Mutations in a minibinder against Tdi1 from Sinomonas albida

This site asks a binder to cover a partly nonpolar helix while also meeting an acidic loop and strands bearing both kinds of charge, whose polar groups are costly to remove from water. The target is the T6SS immunity protein Tdi1 domain-containing protein from Sinomonas albida, and the binder has 69 residues. Every structure and effect here comes from predicting the complex and rating its interface, not from measurement.

Target sequence: MKMFGRKRAGIPASLYFLFDGAVPLEDGDGVKVGDAFTHAIGYSALGHVFVVNESSMEFGVYHPFKAASKNYGPFDSVQAFQAAVLEDEGFRVFVLEPDLQAQVVGRLGQLGDGEVFYPVPYPFVGGSGEPQTYDKGKFWTFLQVVDAMQG

Starting binder: SEERRKIIKAILKDLKSYFKNGKIYNIKFEEDGDTIYASLTVNKKEKEKLTEEFKEIFKKYPNVRFKVQ

Predicted starting complex, target first:
């Protein structure tokens, strides 16, 4: 069964997005992973950054609001990481939060290219995280702003 | 674009003390053509004072327009 109506949408268009190729991480991108990871390979609709160290082939997920990453270990490819981690049921429920995304999509519409959803204000400055507080904006700009506001 | 990201980075650097002291609660950037729009959310009691301080900061960025809310 498929549902595409704005009021009745229960299936988000995408929970995450992968780049066509790995994008090198640069100082000032707001992805604070030190030497542990070297490239971004994608992002979630909620602003998590999927990262890789291309020398070790270790993959991780950067959580902007925590300024911290989790290392998921080595995988042979982006596709292997995707299948094992991004499509894992626990990761989908706990990190990608499809129910939250569906509520936010219902109110704000689908994300455009390079956009993410985020709560206003951010949780680390006292935001409630409730779906009604969400806004959307450009992914890389969101990361810069979060980094700047964390100090 | 890369140039706009550099401009936003510079603006955020100039505003860093206001983030650290809690005077700016939120900032949102929007782009329309060559213009960057920055919306800054601050304490209402300090809105007029902070707006004057931000006018001085934003003079350096001719393609940026800001508002305080």

The binder's first helix lies along target Q144, V145, A148 and M149, and its first strand reaches target V120, D135 and T141. Each design mutates the reference, meaning the best binder so far, which is initially the starting sequence.

1. F to S at position 19 is predicted to bind much more weakly. In the binder's helix, F19 rests against target A148 and M149, whereas serine reaches only M149. The small polar side chain probably leaves this nonpolar patch poorly covered.

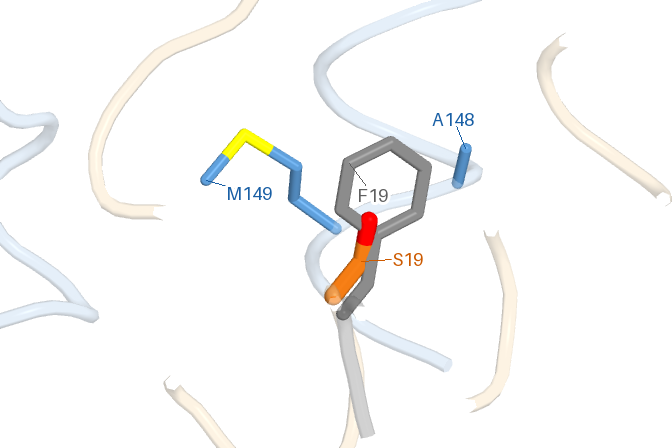
F to S at position 19 beside target A148 and M149, with the old side chain gray, the new one orange and target residues blue. Here and below, any dashes link polar atoms that lie close in one sampled model; a bond that most other predictions lack is treated as absent in the text.

2. With N to S at position 26, the design is predicted to bind more weakly. Both side chains touch target V120 from the binder's strand, and binder Y25 gains contact with target P121. These contacts do not explain the loss, and N26 stays.

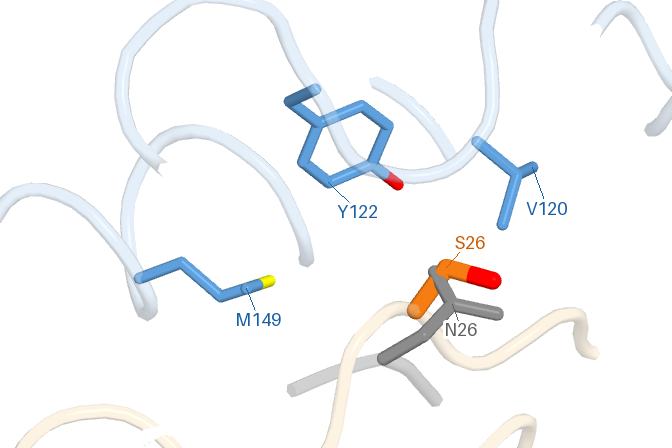
N to S at position 26, with target V120, Y122 and M149.

3. K to N at position 28 gives a design predicted to bind much more weakly. This strand lysine lies against target D135 and forms a salt bridge with it, while the asparagine cannot be placed reliably. Loss of the charge pair is a plausible cause, though the new contacts are unknown.

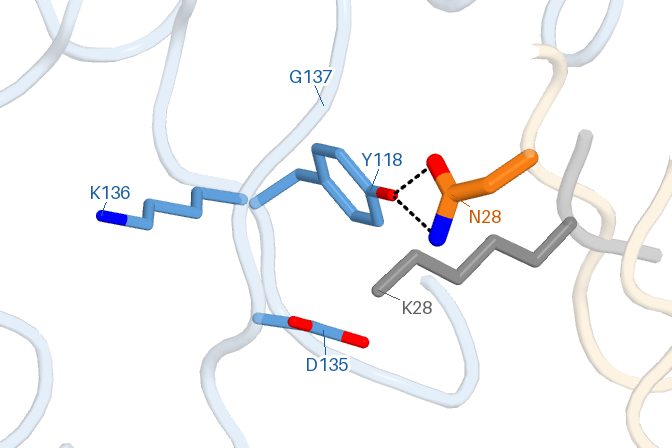
K to N at position 28, with target Y118, D135, K136 and G137.

4. F to Y at position 19 is predicted to bind more tightly. Tyrosine keeps the ring against target A148 and M149 and adds a hydroxyl. Elsewhere, binder R5 gains a salt bridge to target E26 and binder I8 meets target Q144, while binder I27 eases off target V145. The benefit may come from this wider adjustment. The design becomes the reference.

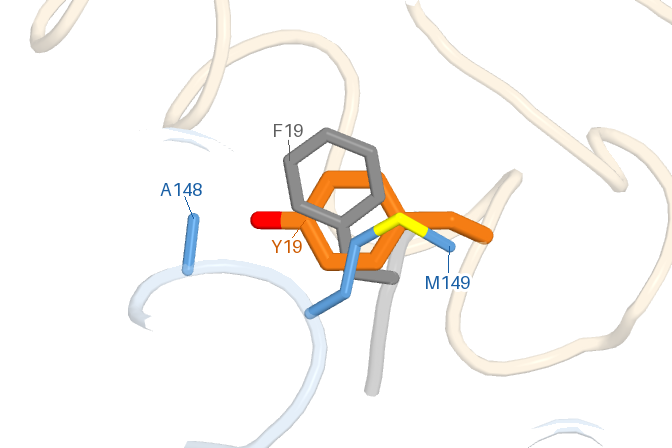
F to Y at position 19, with target A148 and M149.

5. After Y to R at position 25, the binder is predicted to bind more weakly. This strand tyrosine only grazes target P121 and M149, and arginine grazes these and target V125. A charge may be unwelcome among such nonpolar neighbours, although the contacts are faint evidence.

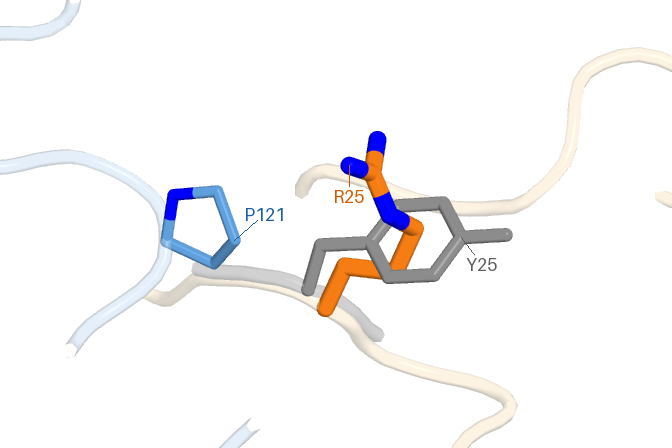
Y to R at position 25, with target P121.

6. Y to L at position 19 is predicted to bind much more weakly. Leucine holds target M149 but loses A148. Along the helix, binder R5 and I8 lose contacts with target Q144 and binder L12 leaves target A148, despite gains at the acidic loop. Together with the serine result, this suggests that the position needs an aromatic ring's reach and shape.

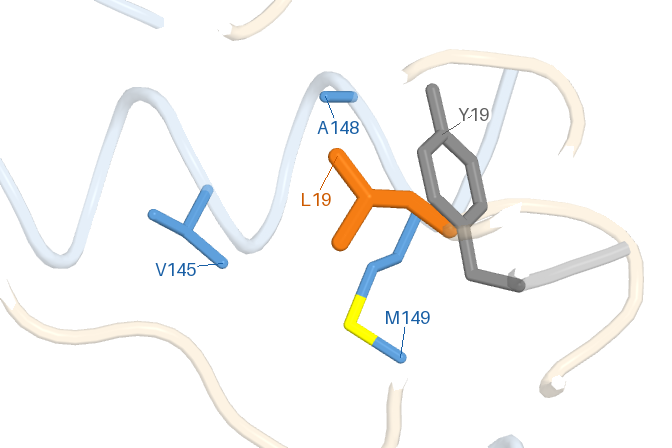
Y to L at position 19, with target V145, A148 and M149.

7. The design with I to A at position 27 is predicted to bind much more weakly. Either strand residue makes only light contact with target V145, but alanine no longer brushes target Y122, and binder Y19 comes away from target A148. The bulk of isoleucine may support the surrounding packing.

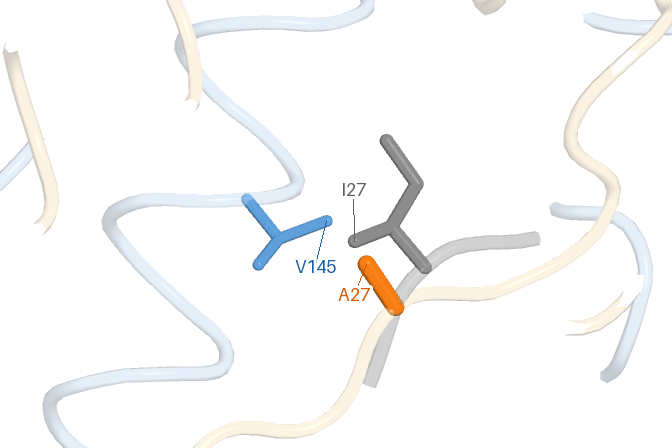
I to A at position 27, with target V145.

8. N to K at position 21 leaves predicted binding about the same. Neither side chain at this helix position keeps a contact with the target, so the added charge has no evident partner. The reference retains N21.

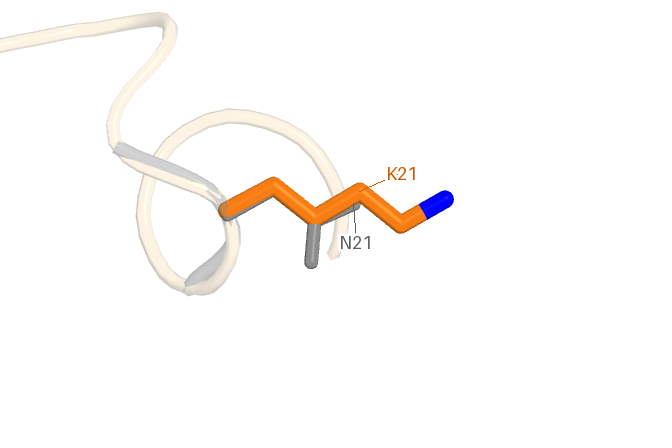
N to K at position 21, with no target residue near enough to draw.

9. With K to R at position 16, the design is predicted to bind about as tightly as the reference. Lysine skims target G151 from the helix, while arginine hydrogen bonds to its backbone. Binder R5 also switches its salt bridge from target E26 to D29. The new hydrogen bond brings no evident net benefit, and K16 stays.

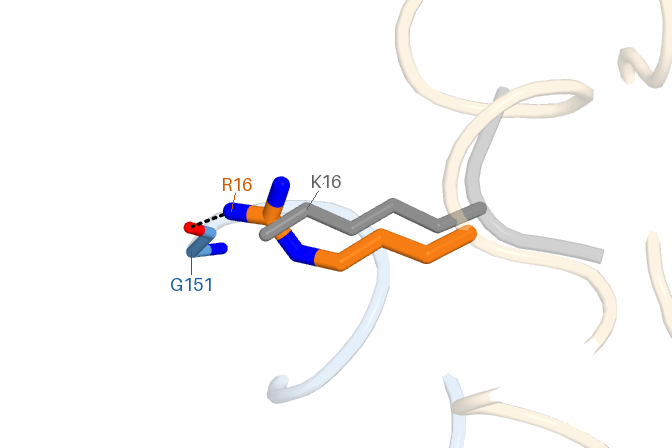
K to R at position 16, with target G151.

10. K to A at position 9 is predicted to bind more tightly. Both residues only brush target Q144, so the contacts offer no explanation. Alanine favors helices, and it may help by replacing a long, flexible side chain that does little at the interface. A9 joins Y19 in the reference.

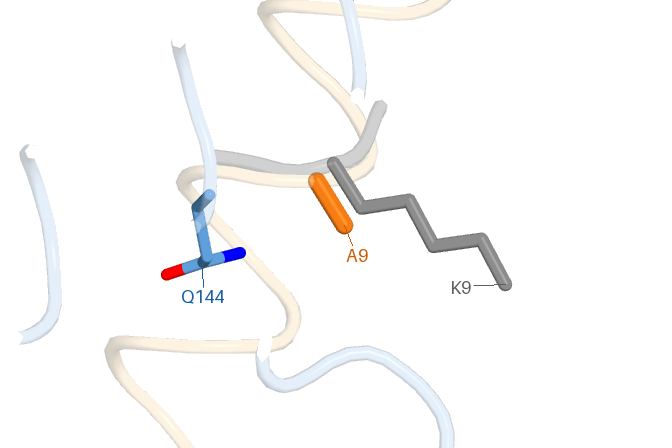
K to A at position 9, with target Q144.

11. N to K at position 21, now made alongside A9, has essentially no effect on predicted binding. Again neither residue engages the target consistently, and the mutation is not carried forward.

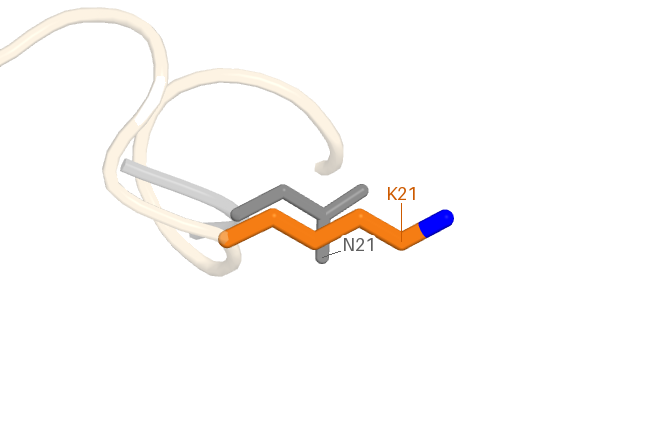
N to K at position 21, with no target residue within drawing range.

12. K to M at position 28 yields a design predicted to bind more weakly. Lysine pairs with target D135 and hydrogen bonds to the backbone of target K136. Methionine instead settles against target Y118, G137 and F142. Its nonpolar packing apparently cannot replace the charged amine, which agrees with the asparagine result.

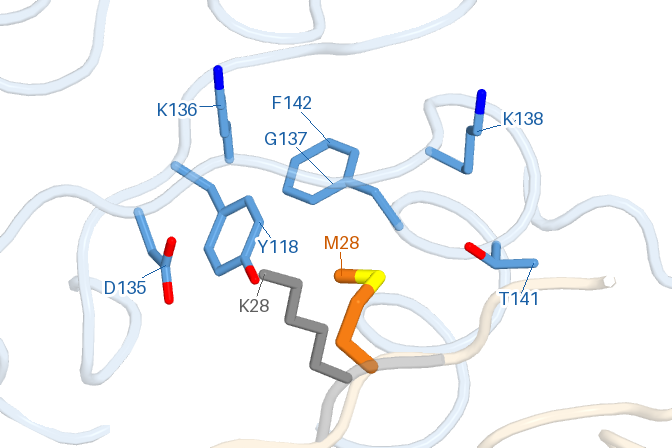
K to M at position 28, with target residues including Y118, D135, K136, G137 and F142.

13. A to V at position 9 is predicted to bind much more weakly. Valine keeps the faint contact with target Q144 and edges up to target G28, a small change for so large an effect. Its branched side chain suits helices less well and may crowd the target's loop where a flexible lysine could bend away.

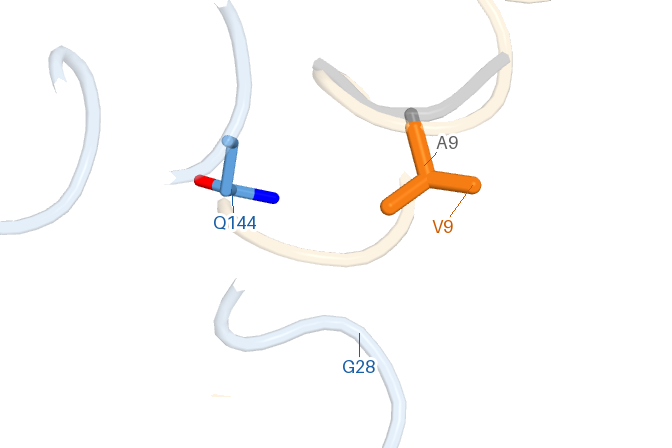
A to V at position 9, with target G28 and Q144.

14. For Y to L at position 25, predicted binding is about unchanged. Both residues sit at the fringe of target P121, V125 and M149. Given the loss with arginine, this position seems to accept different uncharged, hydrophobic shapes. The reference keeps Y25.

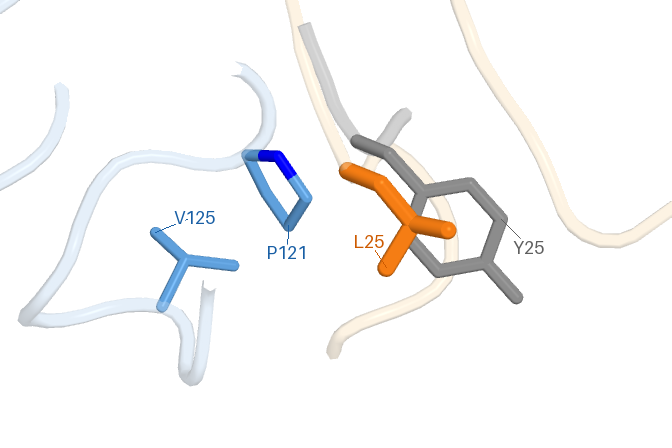
Y to L at position 25, with target P121 and V125.

15. I to F at position 27 is predicted to bind about as tightly as the reference. Where isoleucine grazes target Y122 and V145, phenylalanine presses on V145 and M149. Binder L12 and K16 also gain contact with target M149, but binder Y19 loses target A148. Either large hydrophobic residue seems to supply the bulk that alanine lacks, and I27 stays.

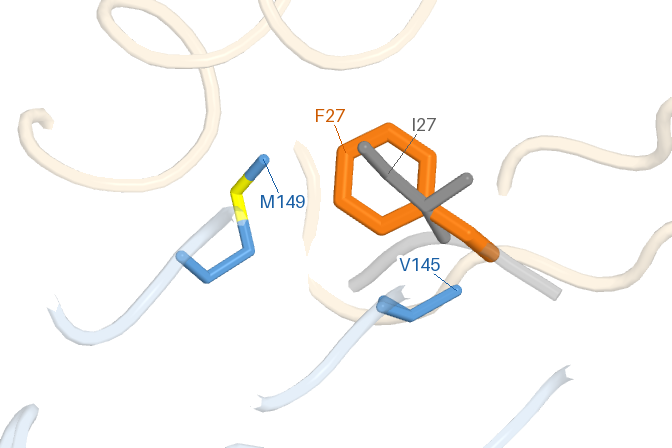
I to F at position 27, with target V145 and M149.

16. With R to K at position 5, the design is predicted to bind more tightly. In the reference, this helix arginine lies against target G28, D29 and Q144. Lysine trades that packing for salt bridges to target E26 and D29, keeping the hydrogen bonds to target D27 and Q144. Its compact amine may fit the acidic loop better. Farther along, binder L12 gains target M149, and binder K16 bonds to the backbone of target A148 as binder Y19 leaves that residue. K5 enters the reference.

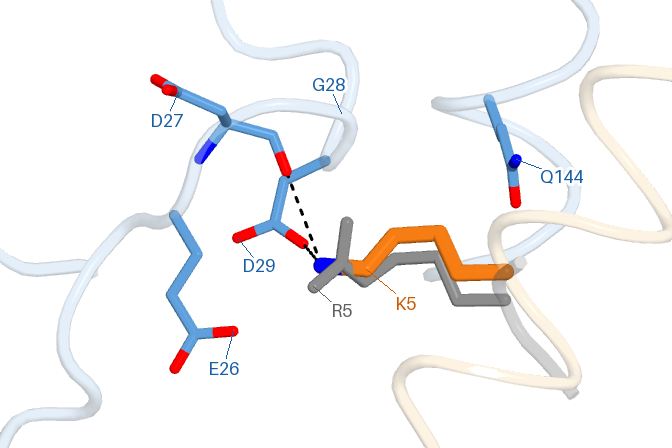
R to K at position 5, with target E26, D27, G28, D29 and Q144.

17. K to M at position 28, repeated with K5 present, is predicted to bind much more weakly. The salt bridge to target D135 and the hydrogen bond to target K136 disappear, and methionine now scarcely reaches target Y118 and G137. Binder K5, L12 and K16 also lose contacts, though binder Y19 regains target A148. Poorer replacement packing and a disturbed helix interface may explain the larger penalty. K28 stays.

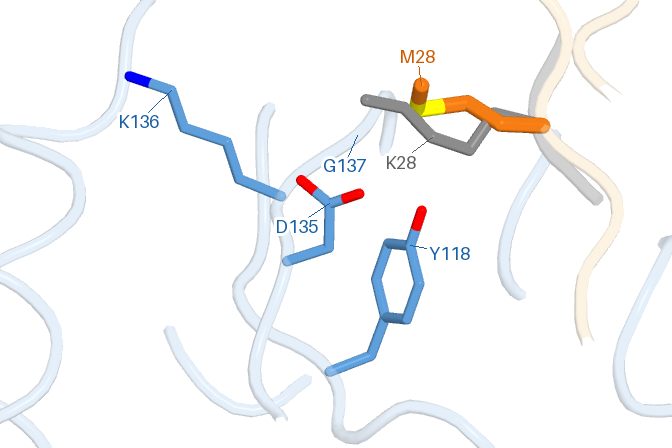
K to M at position 28, with target Y118, D135, K136 and G137.

The best design overall is design 16, which combines F to Y at position 19, K to A at position 9 and R to K at position 5. It is predicted to bind much more tightly than the start, and its interface is modelled with confidence.

Final binder: SEERKKIIAAILKDLKSYYKNGKIYNIKFEEDGDTIYASLTVNKKEKEKLTEEFKEIFKKYPNVRFKVQ

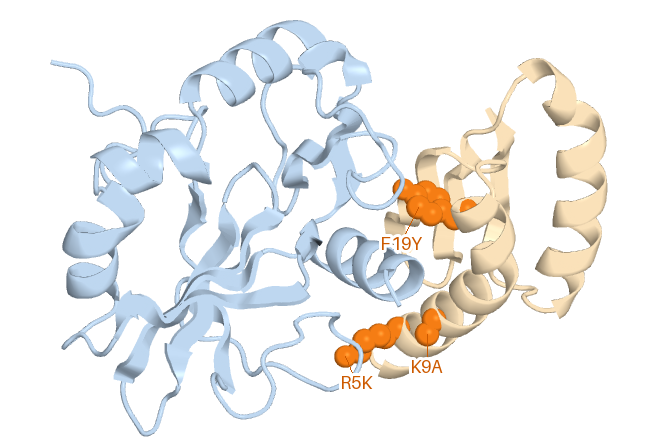
The final complex, with the target pale blue, the binder pale orange and side chains that differ from the start as orange spheres.

The predictions favor a binder with hydrophobic packing on the target's helix and lysines placed at nearby acidic residues. Binder K5 pairs with target E26 and D29 and is preferred to arginine, while binder K28 pairs with target D135. Binder position 19 favors an aromatic ring, with tyrosine the best tried. In the final model it lies against target Y122, V125 and M149 and hydrogen bonds to the Y122 backbone.

Binder position 27 favors a large hydrophobic residue, and position 9 favors alanine. Position 26 prefers asparagine, which in the final model hydrogen bonds to target Y118 and D135. Binder I8, L12 and F29 also cover the target's helix, but their preferences are untested.

The changes to avoid in the binder are a neutral residue at position 28, serine or leucine at 19, alanine at 27, valine at 9, serine at 26 and arginine at 25. Positive charge appears useful where it meets an acidic partner, and adding it elsewhere brings no predicted gain in these designs.